A phenylalanine at the end of a helix gives this site its character: a broad aromatic side chain with two glutamates just before it and an asparagine just after. It belongs to the acyl carrier protein of the aphid symbiont Buchnera aphidicola, a small helical protein that carries growing acyl chains during fatty acid synthesis. The binder is a nanobody, numbered here sequentially along its chain. Structures and binding outcomes alike are computed; plausible as they may be, none is a measurement.

Target sequence: MQNIEKKIKKIIAQQLGLIEQKITNESLLVEDLNADSLDIVELIMAFEEEFNIEITDEEAENLTSVQSIFDIIKKYVF

Starting nanobody sequence: QVQLVESGGGLVQAGGSLRLSCAASGSGVGSFNRGWYRQAPGKQRELVAAIFVSGFEAYADSVKGRFTISRDNAKNTVYLQMNSLKPGDTAVYYCNLINNRKGTRTEYWGQGTQVTVSS

Predicted complex (target, then binder):
């Protein structure tokens, strides 16, 4: 399952223009990775397309850390 | 309704290969992610491999490099090519279809096919 986590980090790095190795599970999207509101919407859309999921608005509001992204995606994928 | 039929299981010597097939029938099957799971006696069912609608493939660490998932969308069929088989791969293998739409999980499972790897 770690290749799903690696894919998520790769998407985050690509969308935010970051080095993948600097992203940790504890990284906060806004505070640590400098995502703005448009970045977060685009990240959600990228995850929805990649993993064939539809994230609710309530779940989207709770996507604050890289770990929270892992938890939601793993819940839906499996 | 959606139905799944696994085939291709059997008895094989360690180091050998098998190819599992999972044919799906029913409307809308192309909108689902496809997966292979396995369950050995006395163990919990575990994911082996998945292929997403996007084409992204995920593998359990224990099978990475040895197993390959693939699909034929025209036949609504997914395959699991299993190479370099080990006795620890012995299990009943199940395929499934899953999608998740705004918190609603829809899933279908096959009946399973036995894979036995002798040393």

The phenylalanine is target Phe51. In the starting model, binder Phe52 and Phe56, both in CDR2, pack against it, and Phe56 also covers target Asn3, Ile4 and Lys7. The side chain of binder Asn33 (CDR1) hydrogen-bonds to the backbone of Phe51. From CDR3, the backbones of Asn100 and Lys102 pair with that of target Glu54, while Arg101 forms a salt bridge with the Glu54 side chain. Each round below changes the best design so far, which at first is this starting nanobody.

Round 1 swaps Phe56 to Leu in CDR2, and Ile98 to Asp and Lys102 to Arg in CDR3. This variant vs. the best design so far: far weaker, by prediction. Phe56 spans Asn3, Ile4, Lys7 and Phe51 of the target, Ile98 lightly meets Tyr76 and Val77, and Lys102 lies along Glu54. The variant's placement is too uncertain to read new contacts. A charged Asp near nonpolar Val77 is a plausible problem, but the three swaps cannot be separated. The starting design stays.

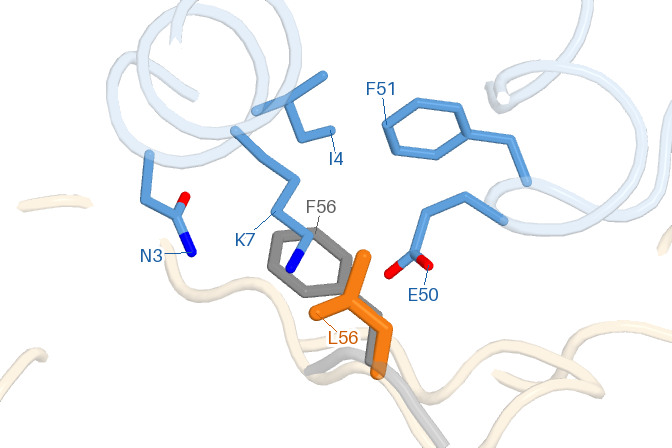
Close-up of Phe56 to Leu, laid onto the earlier design's pose, with target Asn3, Ile4, Lys7, Glu50 and Phe51; old side chain gray, new one orange, target residues blue. Here and below, any dashes link polar atoms that lie close in one sampled model; the text counts only contacts that most of the models share.

Round 2 swaps Ser31 to His in CDR1, and Arg101 to Gln and Gly103 to Val in CDR3. The complex formed by the target and this variant is likely looser than with the best design so far. His31 keeps the backbone hydrogen bond to target Asn52, and Val103 finds no lasting partner. Gln101 still rests on Glu54 but, being neutral, cannot keep the salt bridge. Asn33 loses its contacts with Asn52, and Asn100 its backbone pairing with Glu54. These losses may add up, though no single swap can be blamed. The starting design stays.

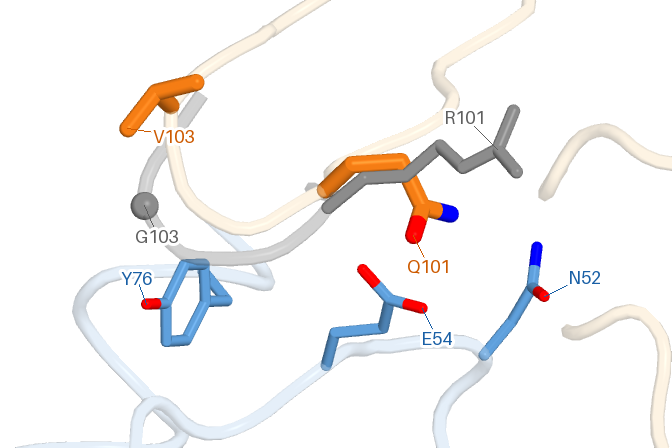
Close-up of Arg101 to Gln and Gly103 to Val, with target Asn52, Glu54 and Tyr76.

Round 3 swaps Tyr59 to Pro in CDR2, and Ile98 to Leu and Arg101 to Ile in CDR3. The predicted grip of this variant on the target tightens. Tyr59 only grazes target Met1 and Asn3; Pro59 makes a backbone hydrogen bond to Asn3. Leu98 packs against Val77 and Phe78, where Ile98 had only light contact. Ile101 gives up the salt bridge but rests on Ile53 as well as Glu54. More nonpolar contact probably helps, although the three swaps share the credit. Pro59, Leu98 and Ile101 are carried forward.

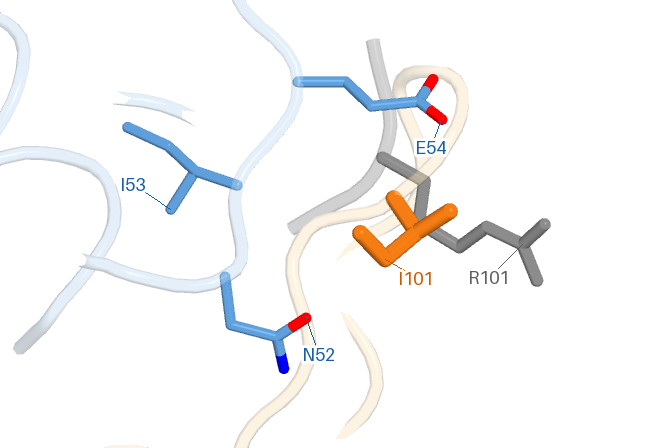
Close-up of Arg101 to Ile, with target Asn52, Ile53 and Glu54.

Round 4 swaps Pro59 to Tyr, Leu98 to Phe and Ile101 to Arg. It seems, on prediction, that this variant binds the target less strongly than the best design so far. Arg101 regains the salt bridge with Glu54 and adds hydrogen bonds to Asn52, yet leaves Ile53. Phe98 has only light contact with Tyr76 and Val77, and Tyr59 loses the backbone bond to Asn3. The larger ring at 98 may fit less well than Leu, but the swaps are not isolated. Pro59, Leu98 and Ile101 remain.

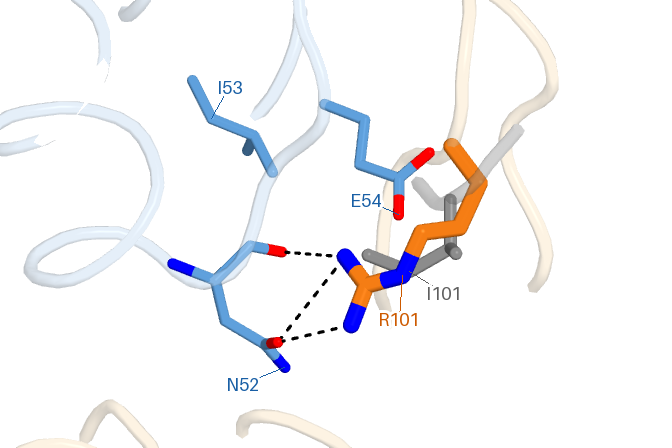
Close-up of Ile101 to Arg, with target Asn52, Ile53 and Glu54.

Round 5 swaps Ser31 to Asn and Phe32 to Trp in CDR1, and Pro59 to Val in CDR2. Quick pass on this variant: it seems to hurt predicted binding badly. Asn31 keeps its backbone bond to Asn52, and Trp32 touches Asn52 as lightly as Phe32 did. Val59 loses the backbone bond to Asn3, although neighboring Glu57 makes one instead. Elsewhere, Ser54 loses a hydrogen bond to Glu50 and Leu98 no longer reaches Phe78. These losses fit the direction of the result but hardly explain its size. The best design so far is unchanged.

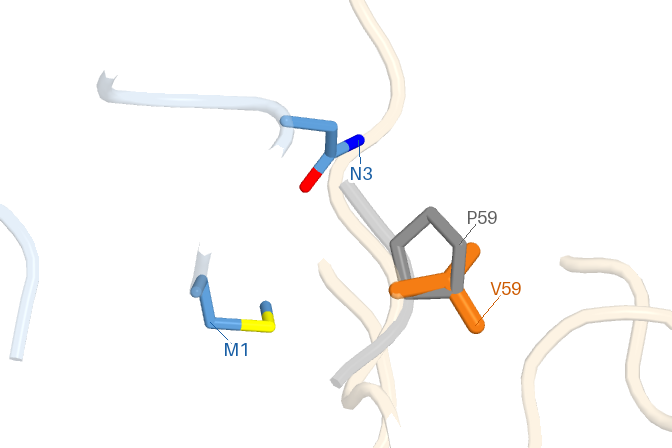
Close-up of Pro59 to Val, with target Met1 and Asn3.

Round 6 swaps Thr106 to Glu, late in CDR3. This variant vs. the best design so far: equivalent, by prediction. Neither Thr106 nor Glu106 has a lasting contact with the target, so even an added negative charge appears to matter little here. Thr106 is kept.

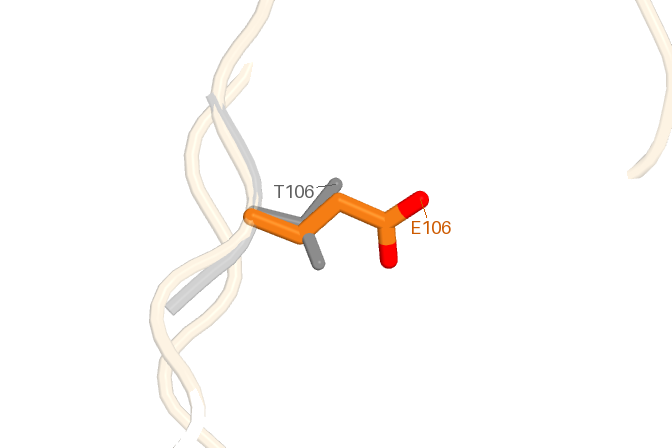
Close-up of Thr106 to Glu, with no target residue near enough to be drawn.

Round 7 swaps Phe52 to His in CDR2. The complex formed by the target and this variant is likely much looser than with the best design so far. Phe52 packs against target Phe51 and Val77; for His52 the model gives no dependable arrangement. Because this swap stands alone, the predicted loss belongs to it. His is smaller and more polar than Phe, which probably suits these nonpolar neighbors poorly. Phe52 stays.

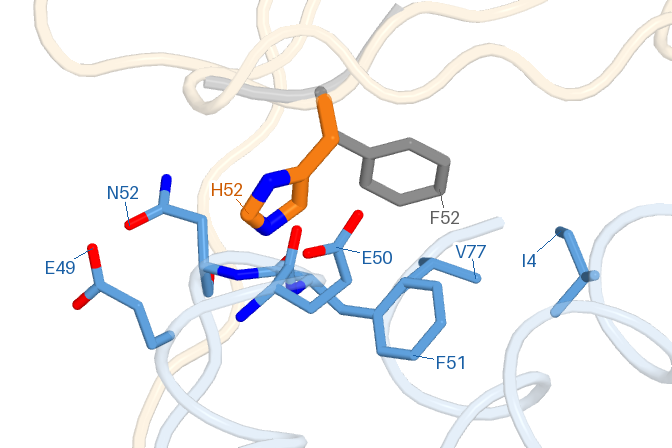
Close-up of Phe52 to His, laid onto the earlier design's pose, with target Ile4, Glu49, Glu50, Phe51, Asn52 and Val77.

Round 8 swaps Asn33 to Asp in CDR1, and Phe56 to Gln and Glu57 to Gly in CDR2. The predicted grip of this variant on the target loosens greatly. Asn33 bonds to the backbone of Phe51, Phe56 covers Asn3, Ile4, Lys7 and Phe51, and Glu57 lightly touches Asn3. No trustworthy contacts can be assigned after the change. Replacing an aromatic ring with polar Gln probably costs nonpolar contact, but the shares of the three swaps are unknown. All three original residues stay.

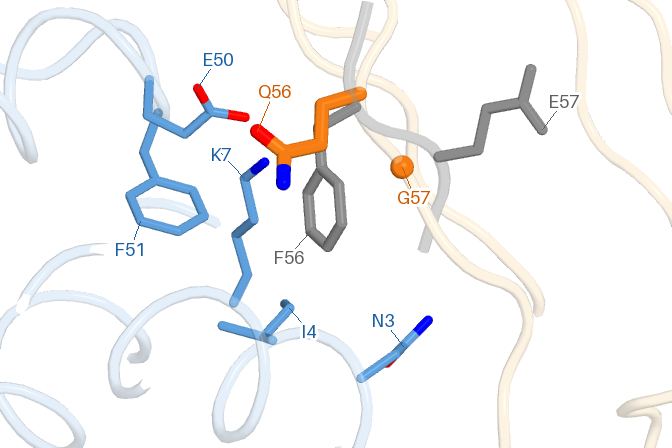
Close-up of Phe56 to Gln and Glu57 to Gly, laid onto the earlier design's pose, with target Asn3, Ile4, Lys7, Glu50 and Phe51.

Round 9 swaps Ser31 to Thr, Phe52 to His and Leu98 to Gly. It seems, on prediction, that this variant binds the target far less strongly than the best design so far. Phe52 and Leu98 both pack against Val77, with Phe52 also on Phe51 and Leu98 on Phe78. The variant's pose is unsettled, so its contacts stay unknown. Gly98 has no side chain to fill Leu's place, and His52 already fares badly alone; Thr31's part is unclear. The best design so far is unchanged.

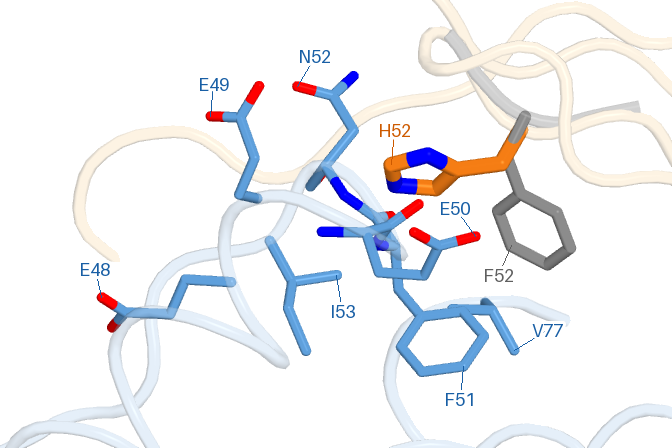
Close-up of Phe52 to His, laid onto the earlier design's pose, with target Glu48, Glu49, Glu50, Phe51, Asn52, Ile53 and Val77.

Round 10 swaps Val53 to His and Pro59 to Tyr in CDR2, and Asn100 to Thr in CDR3. Quick pass on this variant: it seems to hurt predicted binding badly. Yet His53 still packs on Asn52, Tyr59 keeps the backbone bond to Asn3, and Thr100 keeps its bonds to Glu54 and Tyr76. Nearby, Ala58 leaves Ile4 and Asp61 loses its bond to the backbone of Gln2. Those modest losses do not account for so large a drop. None of the swaps is kept.

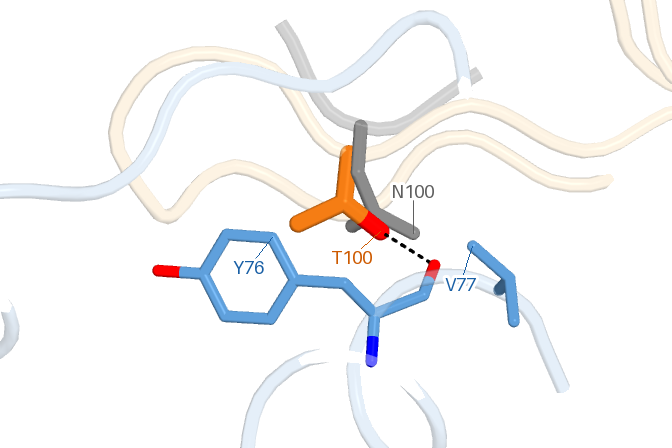
Close-up of Asn100 to Thr, with target Tyr76 and Val77.

Round 11 swaps Ser31 to His, Val53 to Lys and Ala58 to Val. This variant vs. the best design so far: equivalent, by prediction. His31 keeps its backbone bond to Asn52, and Lys53 still packs on that residue. Val58 moves its contact from Ile4 to Phe78, one nonpolar partner for another. Asn33 gains a bond to Asn52, while Asn100 loses its side-chain bond to the backbone of Tyr76. Gains and losses may roughly cancel. The best design so far is unchanged.

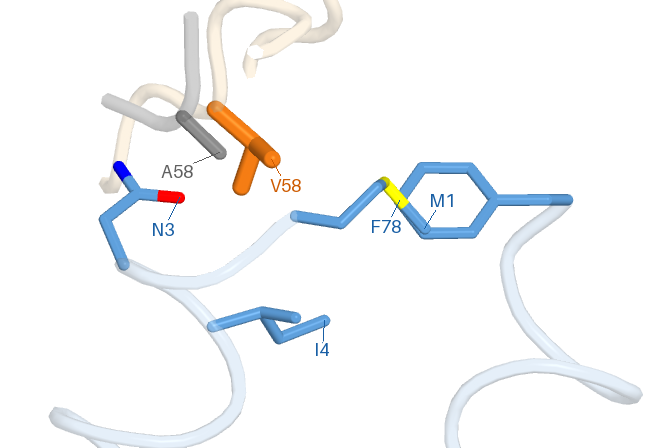
Close-up of Ala58 to Val, with target Met1, Asn3, Ile4 and Phe78.

Round 12 swaps Thr104 to Asp in CDR3. The complex formed by the target and this variant is likely tighter than with the best design so far. Neither residue has a lasting contact with the target. Nearby, Lys102 now pairs backbone to backbone with Glu54, in place of a one-sided bond, while Pro59 loses its backbone bond to Asn3. The swap stands alone, so the predicted gain is its own, but the contacts do not clearly explain it. Asp104 is carried forward.

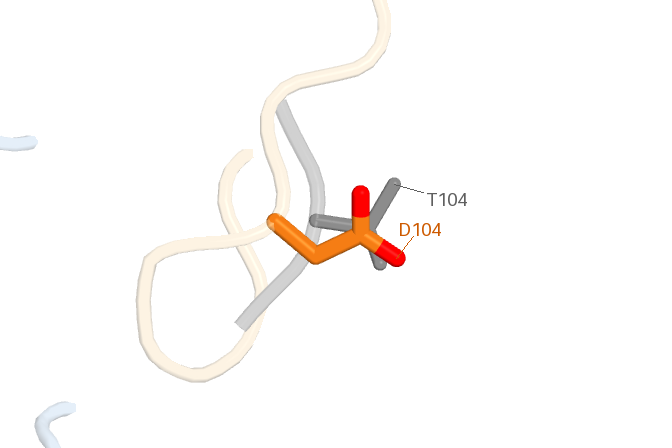
Close-up of Thr104 to Asp, with no target residue near enough to be drawn.

Round 13 swaps Asn33 to Asp, Ala58 to Gly and Pro59 to Tyr. The predicted grip of this variant on the target loosens greatly. Asn33 holds the backbone of Phe51, Ala58 packs on Ile4, and Pro59 lightly meets Met1 and Asn3. What replaces these contacts cannot be read with confidence. Asp33 would bring a negative charge toward a helix end that already carries Glu49 and Glu50, a possible penalty, though not an isolated one. The three original residues stay.

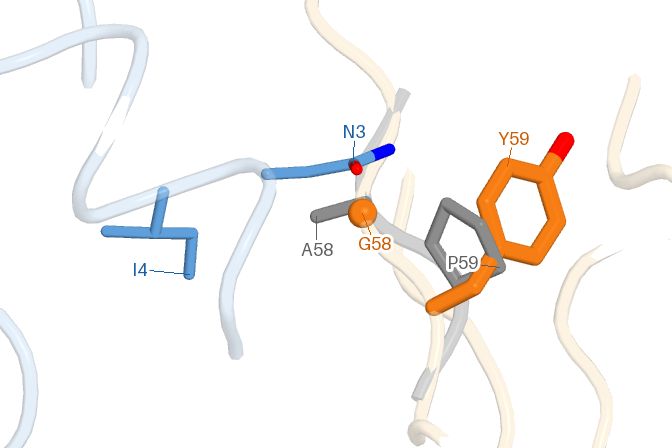
Close-up of Ala58 to Gly and Pro59 to Tyr, laid onto the earlier design's pose, with target Asn3 and Ile4.

Round 14 swaps Ser31 to Leu, Asn100 to Lys and Ile101 to Ser. It seems, on prediction, that this variant binds the target far less strongly than the best design so far. Leu31 keeps its backbone bond to Asn52. Lys100 still packs on Tyr76 but loses its bonds to Glu54 and to the Tyr76 backbone. Ser101 trades packing on Glu54 for a hydrogen bond to it. Lys102 also loses its pairing with Glu54, and Leu98 its contact with Phe78. The weakened CDR3 contacts probably contribute, without singling out a swap. Ser31, Asn100 and Ile101 stay.

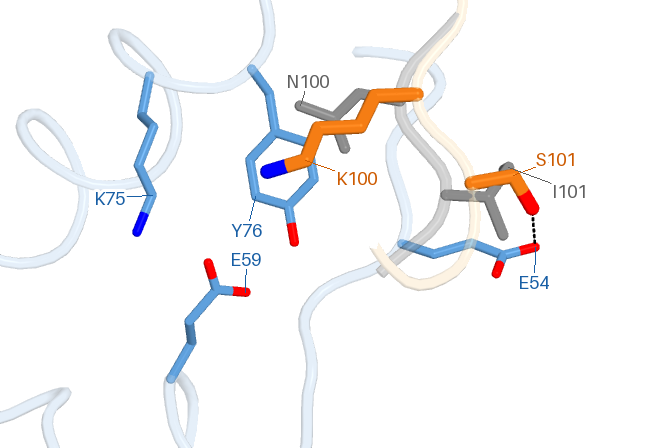
Close-up of Asn100 to Lys and Ile101 to Ser, with target Glu54, Glu59, Lys75 and Tyr76.

Round 15 swaps Leu98 to Ile in CDR3. Quick pass on this variant: it seems to hurt predicted binding badly. Leu98 packs on Val77 and Phe78; Ile98 only brushes Tyr76. Lys102 gains a bond to the backbone of Ile55, which does not make up the difference. The two side chains are equally nonpolar and equal in size, so shape is the likely issue. Leu98 stays.

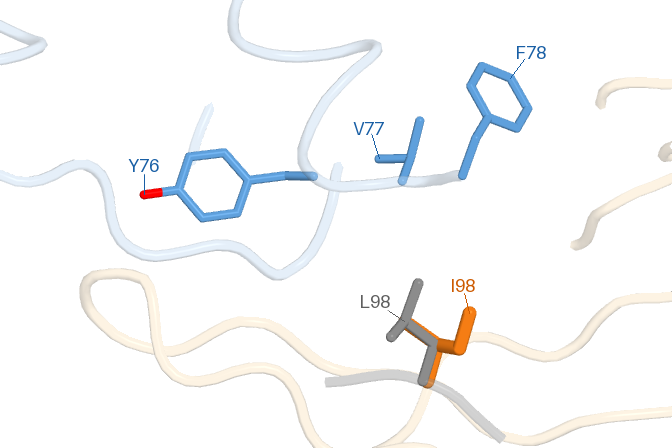
Close-up of Leu98 to Ile, with target Tyr76, Val77 and Phe78.

Round 16 swaps Ser31 to Arg, Ala58 to Tyr and Pro59 to Val. This variant vs. the best design so far: weaker, by prediction. Arg31 keeps the backbone bond to Asn52. Tyr58 leaves Ile4 for Asn3 and Phe78, and Val59 only grazes Gln2. Around them, Leu47 loses Met1, Phe56 loses Asn3 and Asp61 loses its bond to Gln2. Tyr58's bulk may disturb its neighbors, though the swaps are not separated. The best design so far is unchanged.

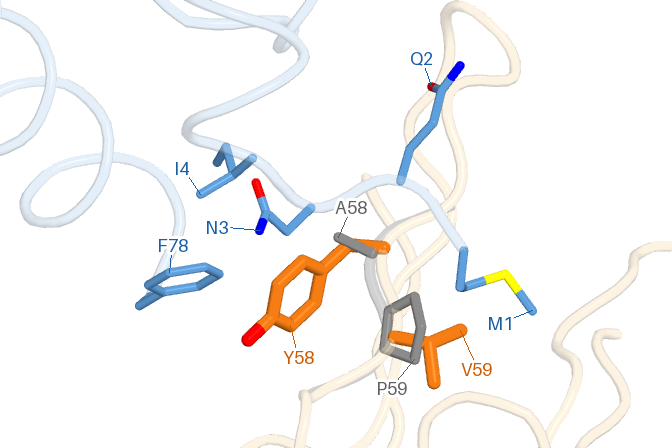
Close-up of Ala58 to Tyr and Pro59 to Val, with target Met1, Gln2, Asn3, Ile4 and Phe78.

Round 17 swaps Gly28 to Asp in CDR1, Ala58 to Asp in CDR2 and Asn99 to Gln in CDR3. The complex formed by the target and this variant is likely tighter than with the best design so far. Asp58 still packs on Ile4 and adds a side-chain hydrogen bond to its backbone. Asp28 has no lasting contact, and Gln99 gives up a faint touch on Asn52. Gly103 gains a backbone bond to Tyr76, while Leu47 leaves Met1. Asp58's added bond is a plausible contributor, not a proven one. All three swaps are carried forward.

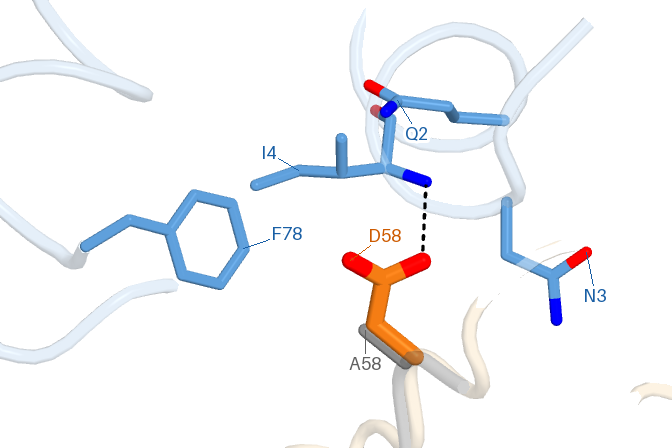
Close-up of Ala58 to Asp, with target Gln2, Asn3, Ile4 and Phe78.

This last variant is the overall best, predicted to bind far more strongly than the starting nanobody. It carries Asp28, Asp58, Pro59, Leu98, Gln99, Ile101 and Asp104.

Final nanobody sequence: QVQLVESGGGLVQAGGSLRLSCAASGSDVGSFNRGWYRQAPGKQRELVAAIFVSGFEDPADSVKGRFTISRDNAKNTVYLQMNSLKPGDTAVYYCNLLQNIKGDRTEYWGQGTQVTVSS

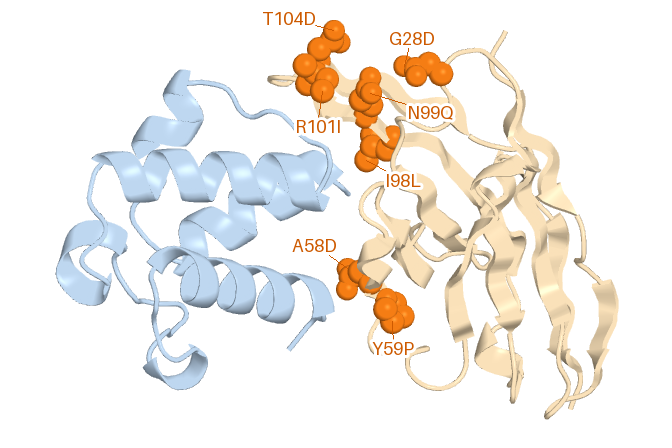
The whole final complex, with the target pale blue, the binder pale orange and the side chains that differ from the start shown as orange spheres.

For this target, the predictions favor a nonpolar core around Phe51, Val77 and Phe78. Binder position 52 needs Phe rather than His, and position 98 needs Leu: Ile fails alone, while Phe, Gly and Asp appear only in losing combinations. Aromatic Phe56 looks worth keeping, since Leu and Gln both come with large losses, though always in company. The same caution applies to Asn33, whose change to Asp twice accompanies a steep drop.

Around the core, position 58 favors a compact side chain that can bond near Ile4. Asp sits in the best design and Val is tolerated, whereas Gly and Tyr belong to weaker combinations. At 101, Ile is favored over Arg, Gln and Ser, again without isolation, so a salt bridge to Glu54 does not seem essential. Backbone pairing with Glu54 through positions 100 and 102 recurs in the best design and merits protection. Position 31 holds Asn52 through its backbone with several different side chains, so its side chain looks less decisive. Asp104 helps alone for reasons the contacts leave open, a reminder that residues beyond direct contact can matter too.